Mutating a nanobody against a polymerase beta nucleotidyltransferase domain

The target is the polymerase beta nucleotidyltransferase domain-containing protein of Candidatus Atribacteria bacterium RBG_16_35_8.

Target sequence: MKATAVYKKREEEILDKIVSLLKEDIKPNRILLFGSRAVGKYNPGSDFDIAVDGKKIDVRRMRELKEKLEEVLGLHKVDIIFLESVDKEFENIILRRGKILYERCT

Starting nanobody, numbered sequentially along the chain: EVQLVESGGGLVQTGGSLRLSCTASGSLSSLISIGWYRQVPGTQYELVAGILKRDIISYEDSVKGRFTISRDNAKNTLYLQMNSLKPEDTGMYYCAGKGRDEPDKSWGQGTQVTVSS

No experiment stands behind these structures or binding outcomes; all are computed predictions.

Variant 1. Problem: Does p.Leu52Glu + p.Arg100Ser improve recognition over the incumbent, our best design so far and for now the starting nanobody? Solution: No, predicted recognition worsens greatly, and no reliable pose emerges. In the incumbent, CDR2's Leu52 lies against target Phe90 and Ile94, while CDR3's Arg100 forms a salt bridge with target Asp79. Placing a charge on an oily patch and removing an ion pair could each be costly.

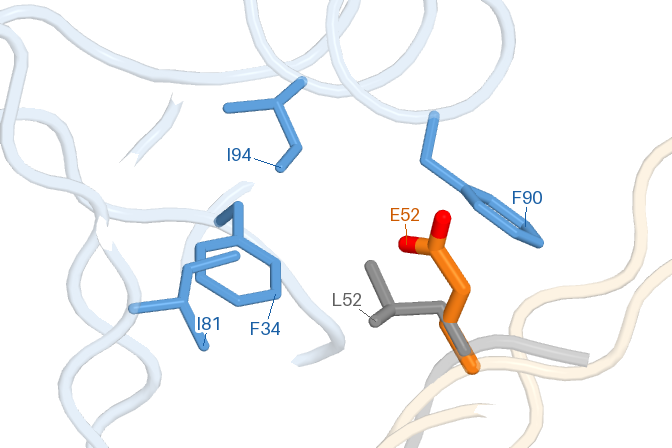
Mutation p.Leu52Glu is laid onto the incumbent's pose near target Phe34, Phe90 and Ile94, with the old side chain gray, the new one orange and target residues blue. In every panel, a dashed line is a polar contact in that particular model; the discussion ignores those that don't recur across predictions.

Variant 2. Problem: What happens to binding when the nanobody carries p.Lys53Tyr + p.Ser58Asp + p.Pro103Ala? Solution: Predicted binding deteriorates sharply, leaving no dependable pose. CDR2's Lys53 normally pairs with target Asp47, Asp49 and Asp79, an acidic cluster that tyrosine cannot neutralize. Nanobody Ser58 rests on target Phe90, probably a poor neighbor for aspartate. CDR3's Pro103 has no stable contact to lose, so suspicion falls mainly on CDR2.

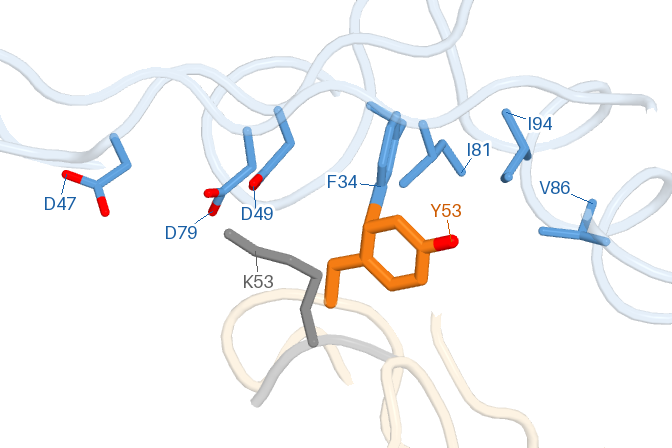
Mutation p.Lys53Tyr is shown with target Asp47, Asp49 and Asp79.

Variant 3. Problem: True or false: p.Leu52Ala + p.Arg100Lys + p.Pro103Val would boost affinity. Solution: False; predicted affinity falls steeply, and the model cannot place the nanobody with confidence. Alanine is probably too short to cover target Phe90 and Ile94 as leucine does. Lysine keeps arginine's charge but may not reproduce its bridge to target Asp79. Their effects cannot be separated from that of the valine.

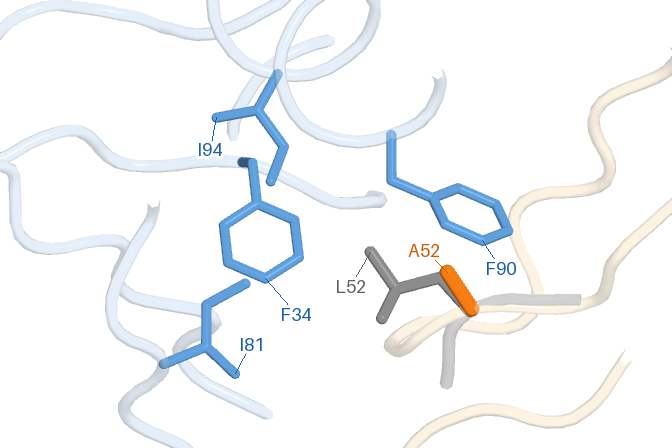
Mutation p.Leu52Ala is laid onto the incumbent's pose beside target Phe90 and Ile94.

Variant 4. Problem: Does p.Leu31Phe + p.Lys98Ile give the target a stronger partner? Solution: Yes, a much stronger predicted partner, which becomes the incumbent. CDR3's Lys98 sits near target Lys56, like charge against like; isoleucine removes that repulsion and nestles against target Ile81, Ser85 and Val86. Neither residue at CDR1 position 31 makes a lasting contact, so Ile98 is the likelier cause, though it is not tested alone.

The pose also shifts: nanobody Ile32 gains contact with target Asp79, Leu47 with target Asp87, and Leu52 replaces Ile56 against target Phe34.

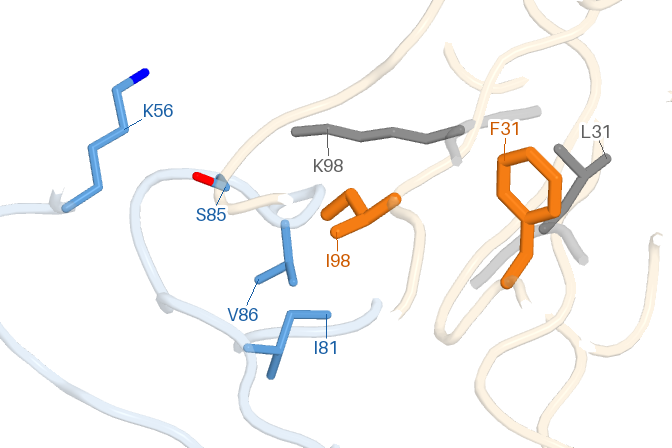
Mutations p.Lys98Ile + p.Leu31Phe are shown with target Lys56, Ile81, Ser85 and Val86.

Variant 5. Problem: Does p.Lys53Arg + p.Arg54Pro + p.Ile56Leu lose or gain affinity relative to the incumbent? Solution: It loses predicted affinity. Within CDR2, Arg53 keeps the bridges to target Asp49 and Asp79 but misses Asp47, and Leu56 only grazes target Phe90 and Ile93, where isoleucine sits snugly. Pro54 meets target Gly35 and Ser36, replacing an arginine that has no steady partner in this pose. Even conservative swaps seem able to loosen the fit.

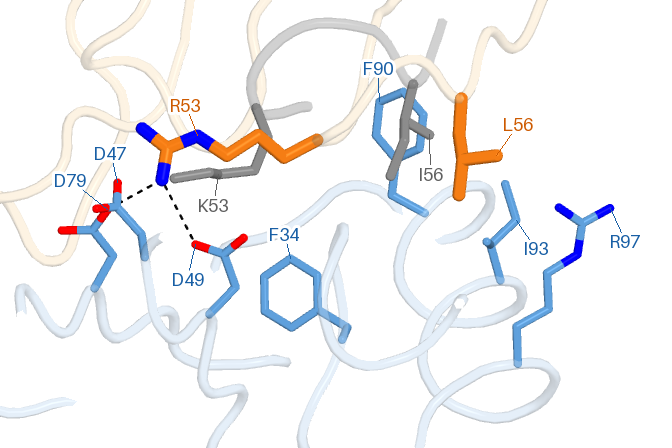
Mutations p.Lys53Arg + p.Ile56Leu are shown with target Asp47, Asp49, Asp79, Phe90 and Ile93.

Variant 6. Problem: Does p.Ile32Tyr + p.Arg100Asn confer improved recognition? Solution: No, predicted recognition worsens. In CDR1, Tyr32 retains isoleucine's contact with target Ile81 but not with Asp79. The incumbent's Arg100 bridges to target Asp47 and Asp79 and has a backbone hydrogen bond with target Lys66; short, neutral asparagine keeps none of these. Nanobody Ile98 also leaves target Ile81, suggesting a wider disturbance of CDR3.

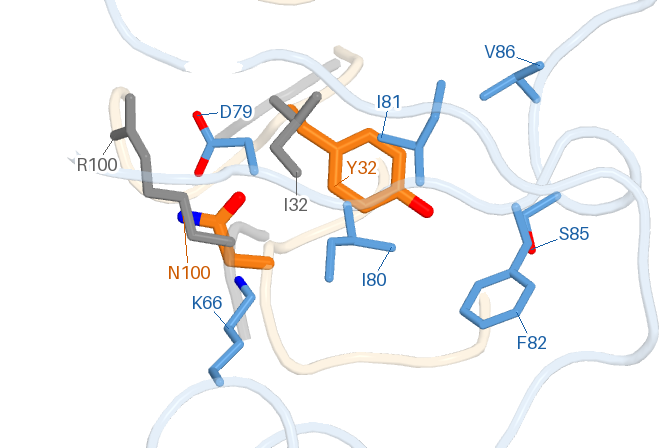
Mutations p.Ile32Tyr + p.Arg100Asn are shown with target Lys66, Asp79 and Ile81.

Variant 7. Problem: What happens to binding with p.Ser58Thr + p.Asp104Val? Solution: Binding is predicted to deteriorate. Nanobody Thr58 keeps target Phe90 and adds Glu89, but in CDR3, Val104 gives up aspartate's salt bridge to target Lys56 and finds no replacement. Nanobody Ile98 and Arg100 lose contacts too, so the acid may help hold the loop in place.

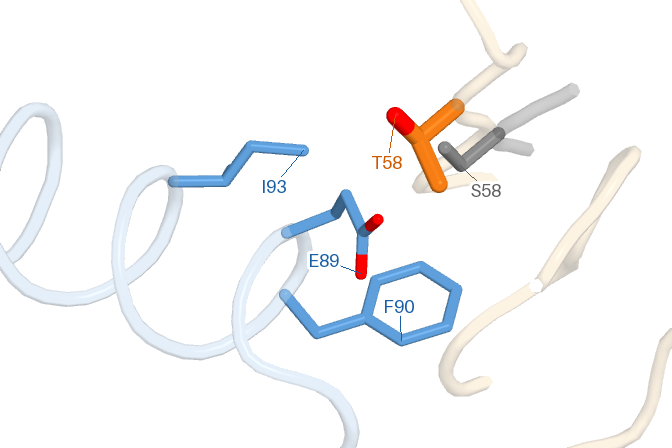
Mutation p.Ser58Thr is shown with target Glu89, Phe90 and Ile93.

Variant 8. Problem: True or false: p.Gly50Ser + p.Lys105Ile would raise affinity. Solution: False; predicted affinity drops a long way, with no trustworthy pose. CDR3's Lys105 pairs with target Asp87 and hydrogen-bonds to the backbone of target Ser85, and an isoleucine side chain can do neither. CDR2's Gly50 just brushes target Phe90, where an added side chain might cause crowding.

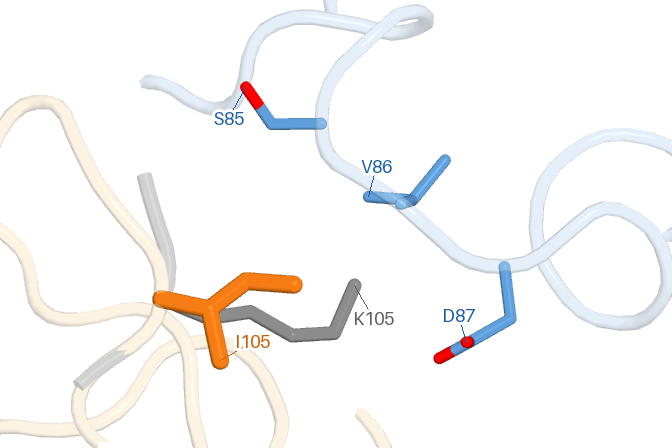
Mutation p.Lys105Ile is laid onto the incumbent's pose beside target Ser85, Val86 and Asp87.

Variant 9. Problem: Would p.Gly50Asp + p.Ser58Thr + p.Ile98Thr make a stronger partner for the target? Solution: No, a far weaker one in the prediction, and its placement is uncertain. Nanobody Asp50 would bring a charge toward target Phe90, which position 58 also touches. Thr98 would offer less hydrophobic surface to target Ile81 and Val86. Without a pose, these remain inferences from the incumbent.

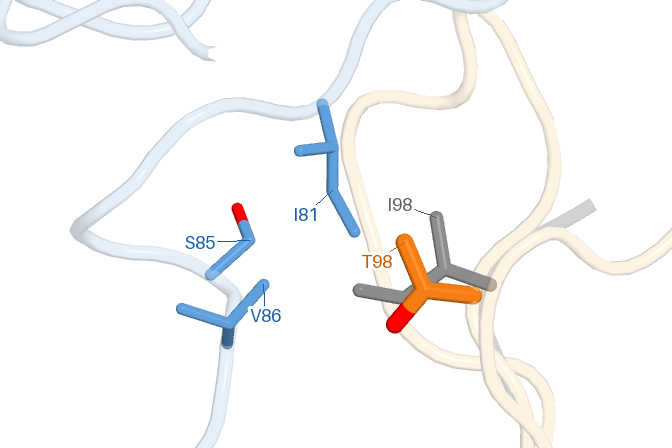
Mutation p.Ile98Thr is laid onto the incumbent's pose beside target Ile81, Ser85 and Val86.

Variant 10. Problem: Is affinity lost or gained with p.Leu52Ile + p.Ile98Val + p.Asp104Gly? Solution: A great deal of predicted affinity is lost. Nanobody Ile52 holds target Phe90 but lets go of Phe34 and Ile94. Val98, one carbon shorter than isoleucine, merely skims target Ser85, and Gly104 abandons the bridge to target Lys56. Hydrophobic character alone seems insufficient at 52 and 98; reach and branching probably matter too.

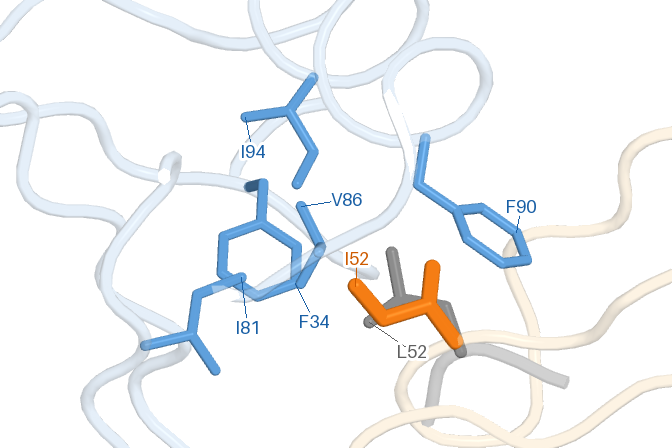
Mutation p.Leu52Ile is shown with target Phe34, Phe90 and Ile94.

Variant 11. Problem: Does p.Leu52Lys + p.Arg100Asn improve recognition of the target? Solution: No, predicted recognition is far poorer, and no convincing pose forms. Lysine would bring a charge among target Phe34, Phe90 and Ile94, while asparagine forfeits the bridges to target Asp47 and Asp79. Variant 6 keeps a pose despite Asn100, which suggests that Lys52 adds damage of its own.

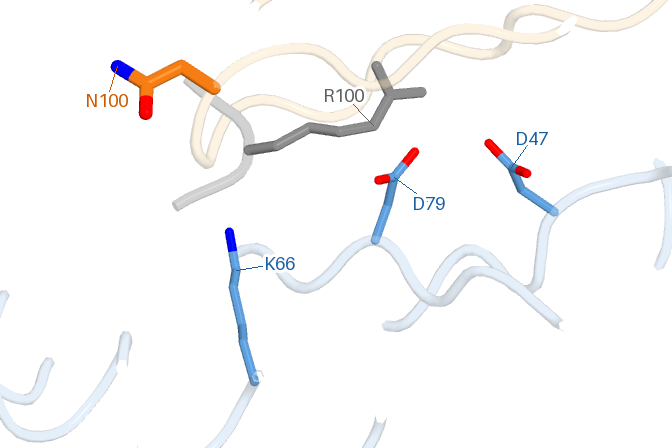
Mutation p.Arg100Asn is shown with target Asp47, Lys66 and Asp79.

Variant 12. Problem: What happens to binding when the nanobody carries p.Ser33Thr + p.Arg54Pro + p.Pro103Val? Solution: Predicted binding improves, and this variant becomes the incumbent. CDR1's Thr33 adds a light touch on target Val86 to those on Ile81 and Phe90. Pro54 settles against target Gly35 and may stiffen CDR2. Val103 trades proline's contacts with target Ile57, Asp58, Val59 and Phe82 for Lys56 and Met62, keeping the backbone hydrogen bond to target Ser85.

The contacts single out no cause. Pro54 and Val103 also appear in variants 5 and 3, respectively, where the accompanying mutations may explain the losses.

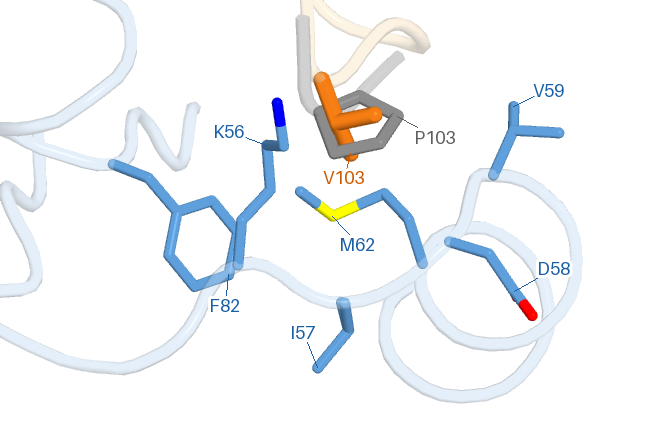
Mutation p.Pro103Val is shown with target Lys56, Val59, Met62 and Phe82.

Variant 13. Problem: True or false: p.Ser58Gly + p.Ile98Thr would strengthen binding. Solution: False; predicted affinity goes down sharply. Nanobody Gly58 no longer reaches target Phe90, and Thr98 loses target Ile81, Ser85 and Val86. Nearby, nanobody Val103 and Asp104 both lose their hydrogen bonds to target Ser85. Together with variants 9 and 10, this suggests that Ile98 anchors CDR3.

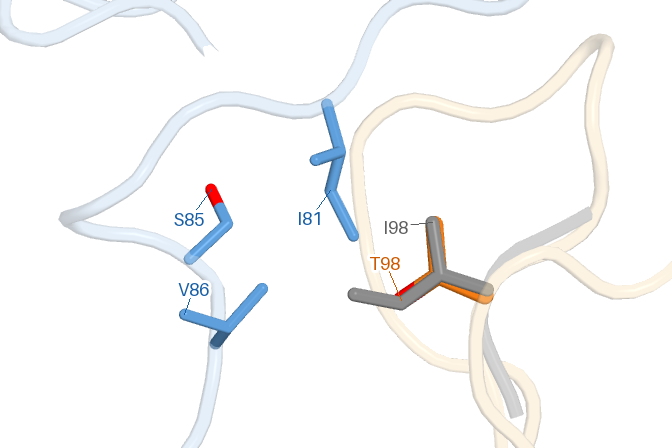
Mutation p.Ile98Thr is shown with target Ile81, Ser85 and Val86.

Variant 14. Problem: Does p.Leu52Ser + p.Asp101Phe + p.Val103Phe give the target a stronger partner? Solution: No, a much weaker predicted one. In CDR3, Phe101 exchanges a salt bridge to target Lys66 for broad packing that includes target Met62, Leu69 and Ile80, and Phe103 extends to target Val59 and Phe82. However, Ser52 loses target Phe34 and Ile94, while nanobody Leu47 and Ser58 slip off target Phe90. The new aromatic contacts apparently cannot make up for these losses.

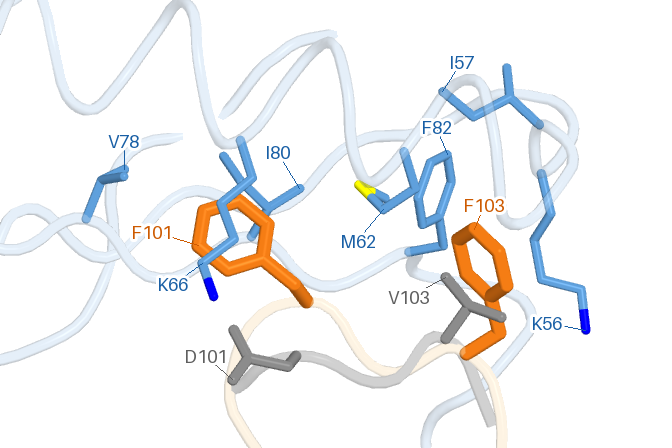
Mutations p.Val103Phe + p.Asp101Phe are shown with target Met62, Lys66, Ile80 and Phe82.

Variant 15. Problem: Does p.Pro54Leu + p.Asp101Ile + p.Asp104Glu lose or gain affinity? Solution: It is predicted to lose affinity. Nanobody Leu54 leaves target Gly35, and Ile101 swaps the bridge to target Lys66 for glancing contacts along the same helix. Glu104 still pairs with target Lys56 but lacks aspartate's close packing and its hydrogen bond to target Ser85, so side-chain length may matter as well as charge.

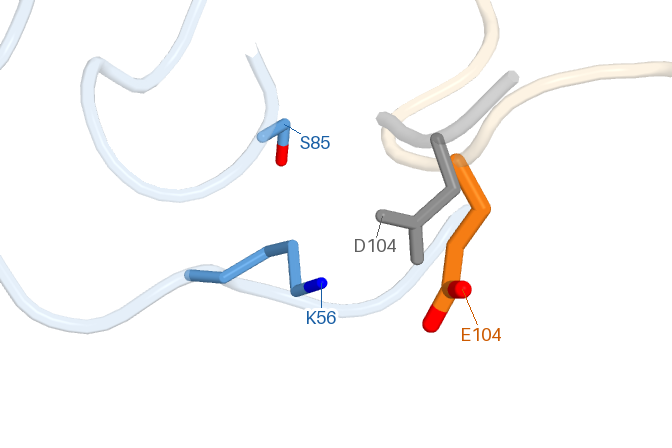
Mutation p.Asp104Glu is shown with target Lys56 and Ser85.

Variant 16. Problem: Does p.Ile56Trp + p.Val103Arg confer better recognition? Solution: No, predicted recognition declines. Nanobody Trp56 spreads beyond target Ile93 to Phe34, Val39 and Arg97, but nanobody Ser58 comes away from target Phe90. Arg103 loses target Met62 and puts a positive charge beside target Lys56, plausibly recreating the kind of repulsion removed in variant 4.

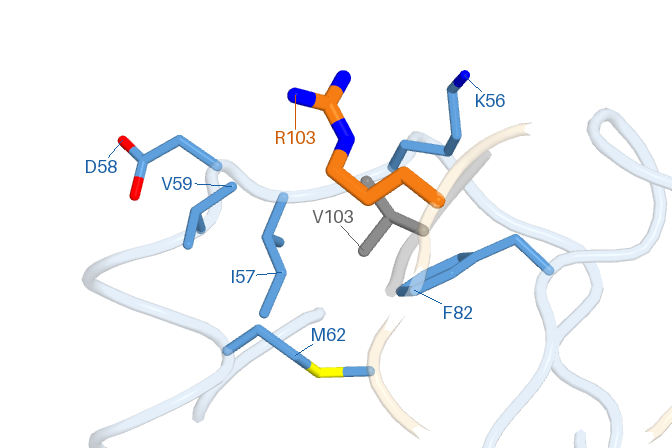
Mutation p.Val103Arg is shown with target Lys56, Val59 and Met62.

Variant 17. Problem: What becomes of binding with p.Pro54Gln + p.Asp104Tyr? Solution: It deteriorates in the prediction. Nanobody Gln54 makes no lasting contact where proline meets target Gly35. Tyr104 only brushes target Lys56 and Val59, without aspartate's salt bridge or its hydrogen bond to target Ser85. Bulk seems a poor substitute for a well-placed charge.

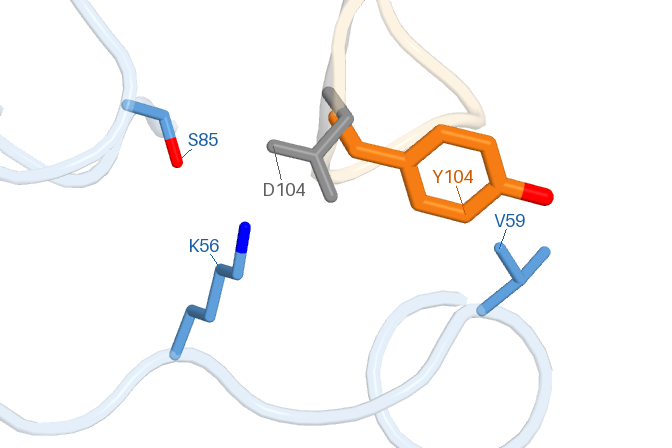
Mutation p.Asp104Tyr is shown with target Lys56, Val59 and Ser85.

The overall best design is variant 12, carrying p.Leu31Phe + p.Ser33Thr + p.Arg54Pro + p.Lys98Ile + p.Pro103Val. Its interface is confidently modelled, and its predicted binding is far better than the starting nanobody's.

Final sequence: EVQLVESGGGLVQTGGSLRLSCTASGSLSSFITIGWYRQVPGTQYELVAGILKPDIISYEDSVKGRFTISRDNAKNTLYLQMNSLKPEDTGMYYCAGIGRDEVDKSWGQGTQVTVSS

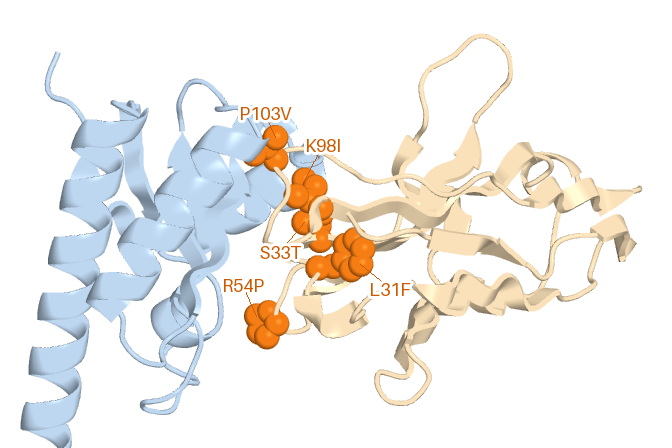
The whole final complex shows the target in pale blue and the nanobody in pale orange, with side chains that differ from the start as orange spheres.

What does this target want from a binder? Because mutations always come in groups here, preferences at single positions are inferences. The predictions favor closely fitted aliphatic side chains on its hydrophobic patches: Leu52 against target Phe34, Phe90 and Ile94, Ile98 against target Ile81 and Val86, Ile32 against target Ile81, and Ile56 against target Ile93. Small residues suit positions 50 and 58 beside target Phe90, with glycine favored at the first and serine at the second.

Around these patches, the predictions favor complementary charges. Nanobody Lys53 and Arg100 serve the target's acidic cluster of Asp47, Asp49 and Asp79, Lys105 meets target Asp87, and Asp101 and Asp104 pair with target Lys66 and Lys56, respectively. Framework Tyr37 and Leu47, never mutated, add contacts around target Asp87. Thr33, Pro54 and Val103 are favored as a set.

The predictions argue against charged, shortened or rebranched side chains at 52, smaller ones at 98, positive charges near target Lys56, and giving up salt bridges for bulk.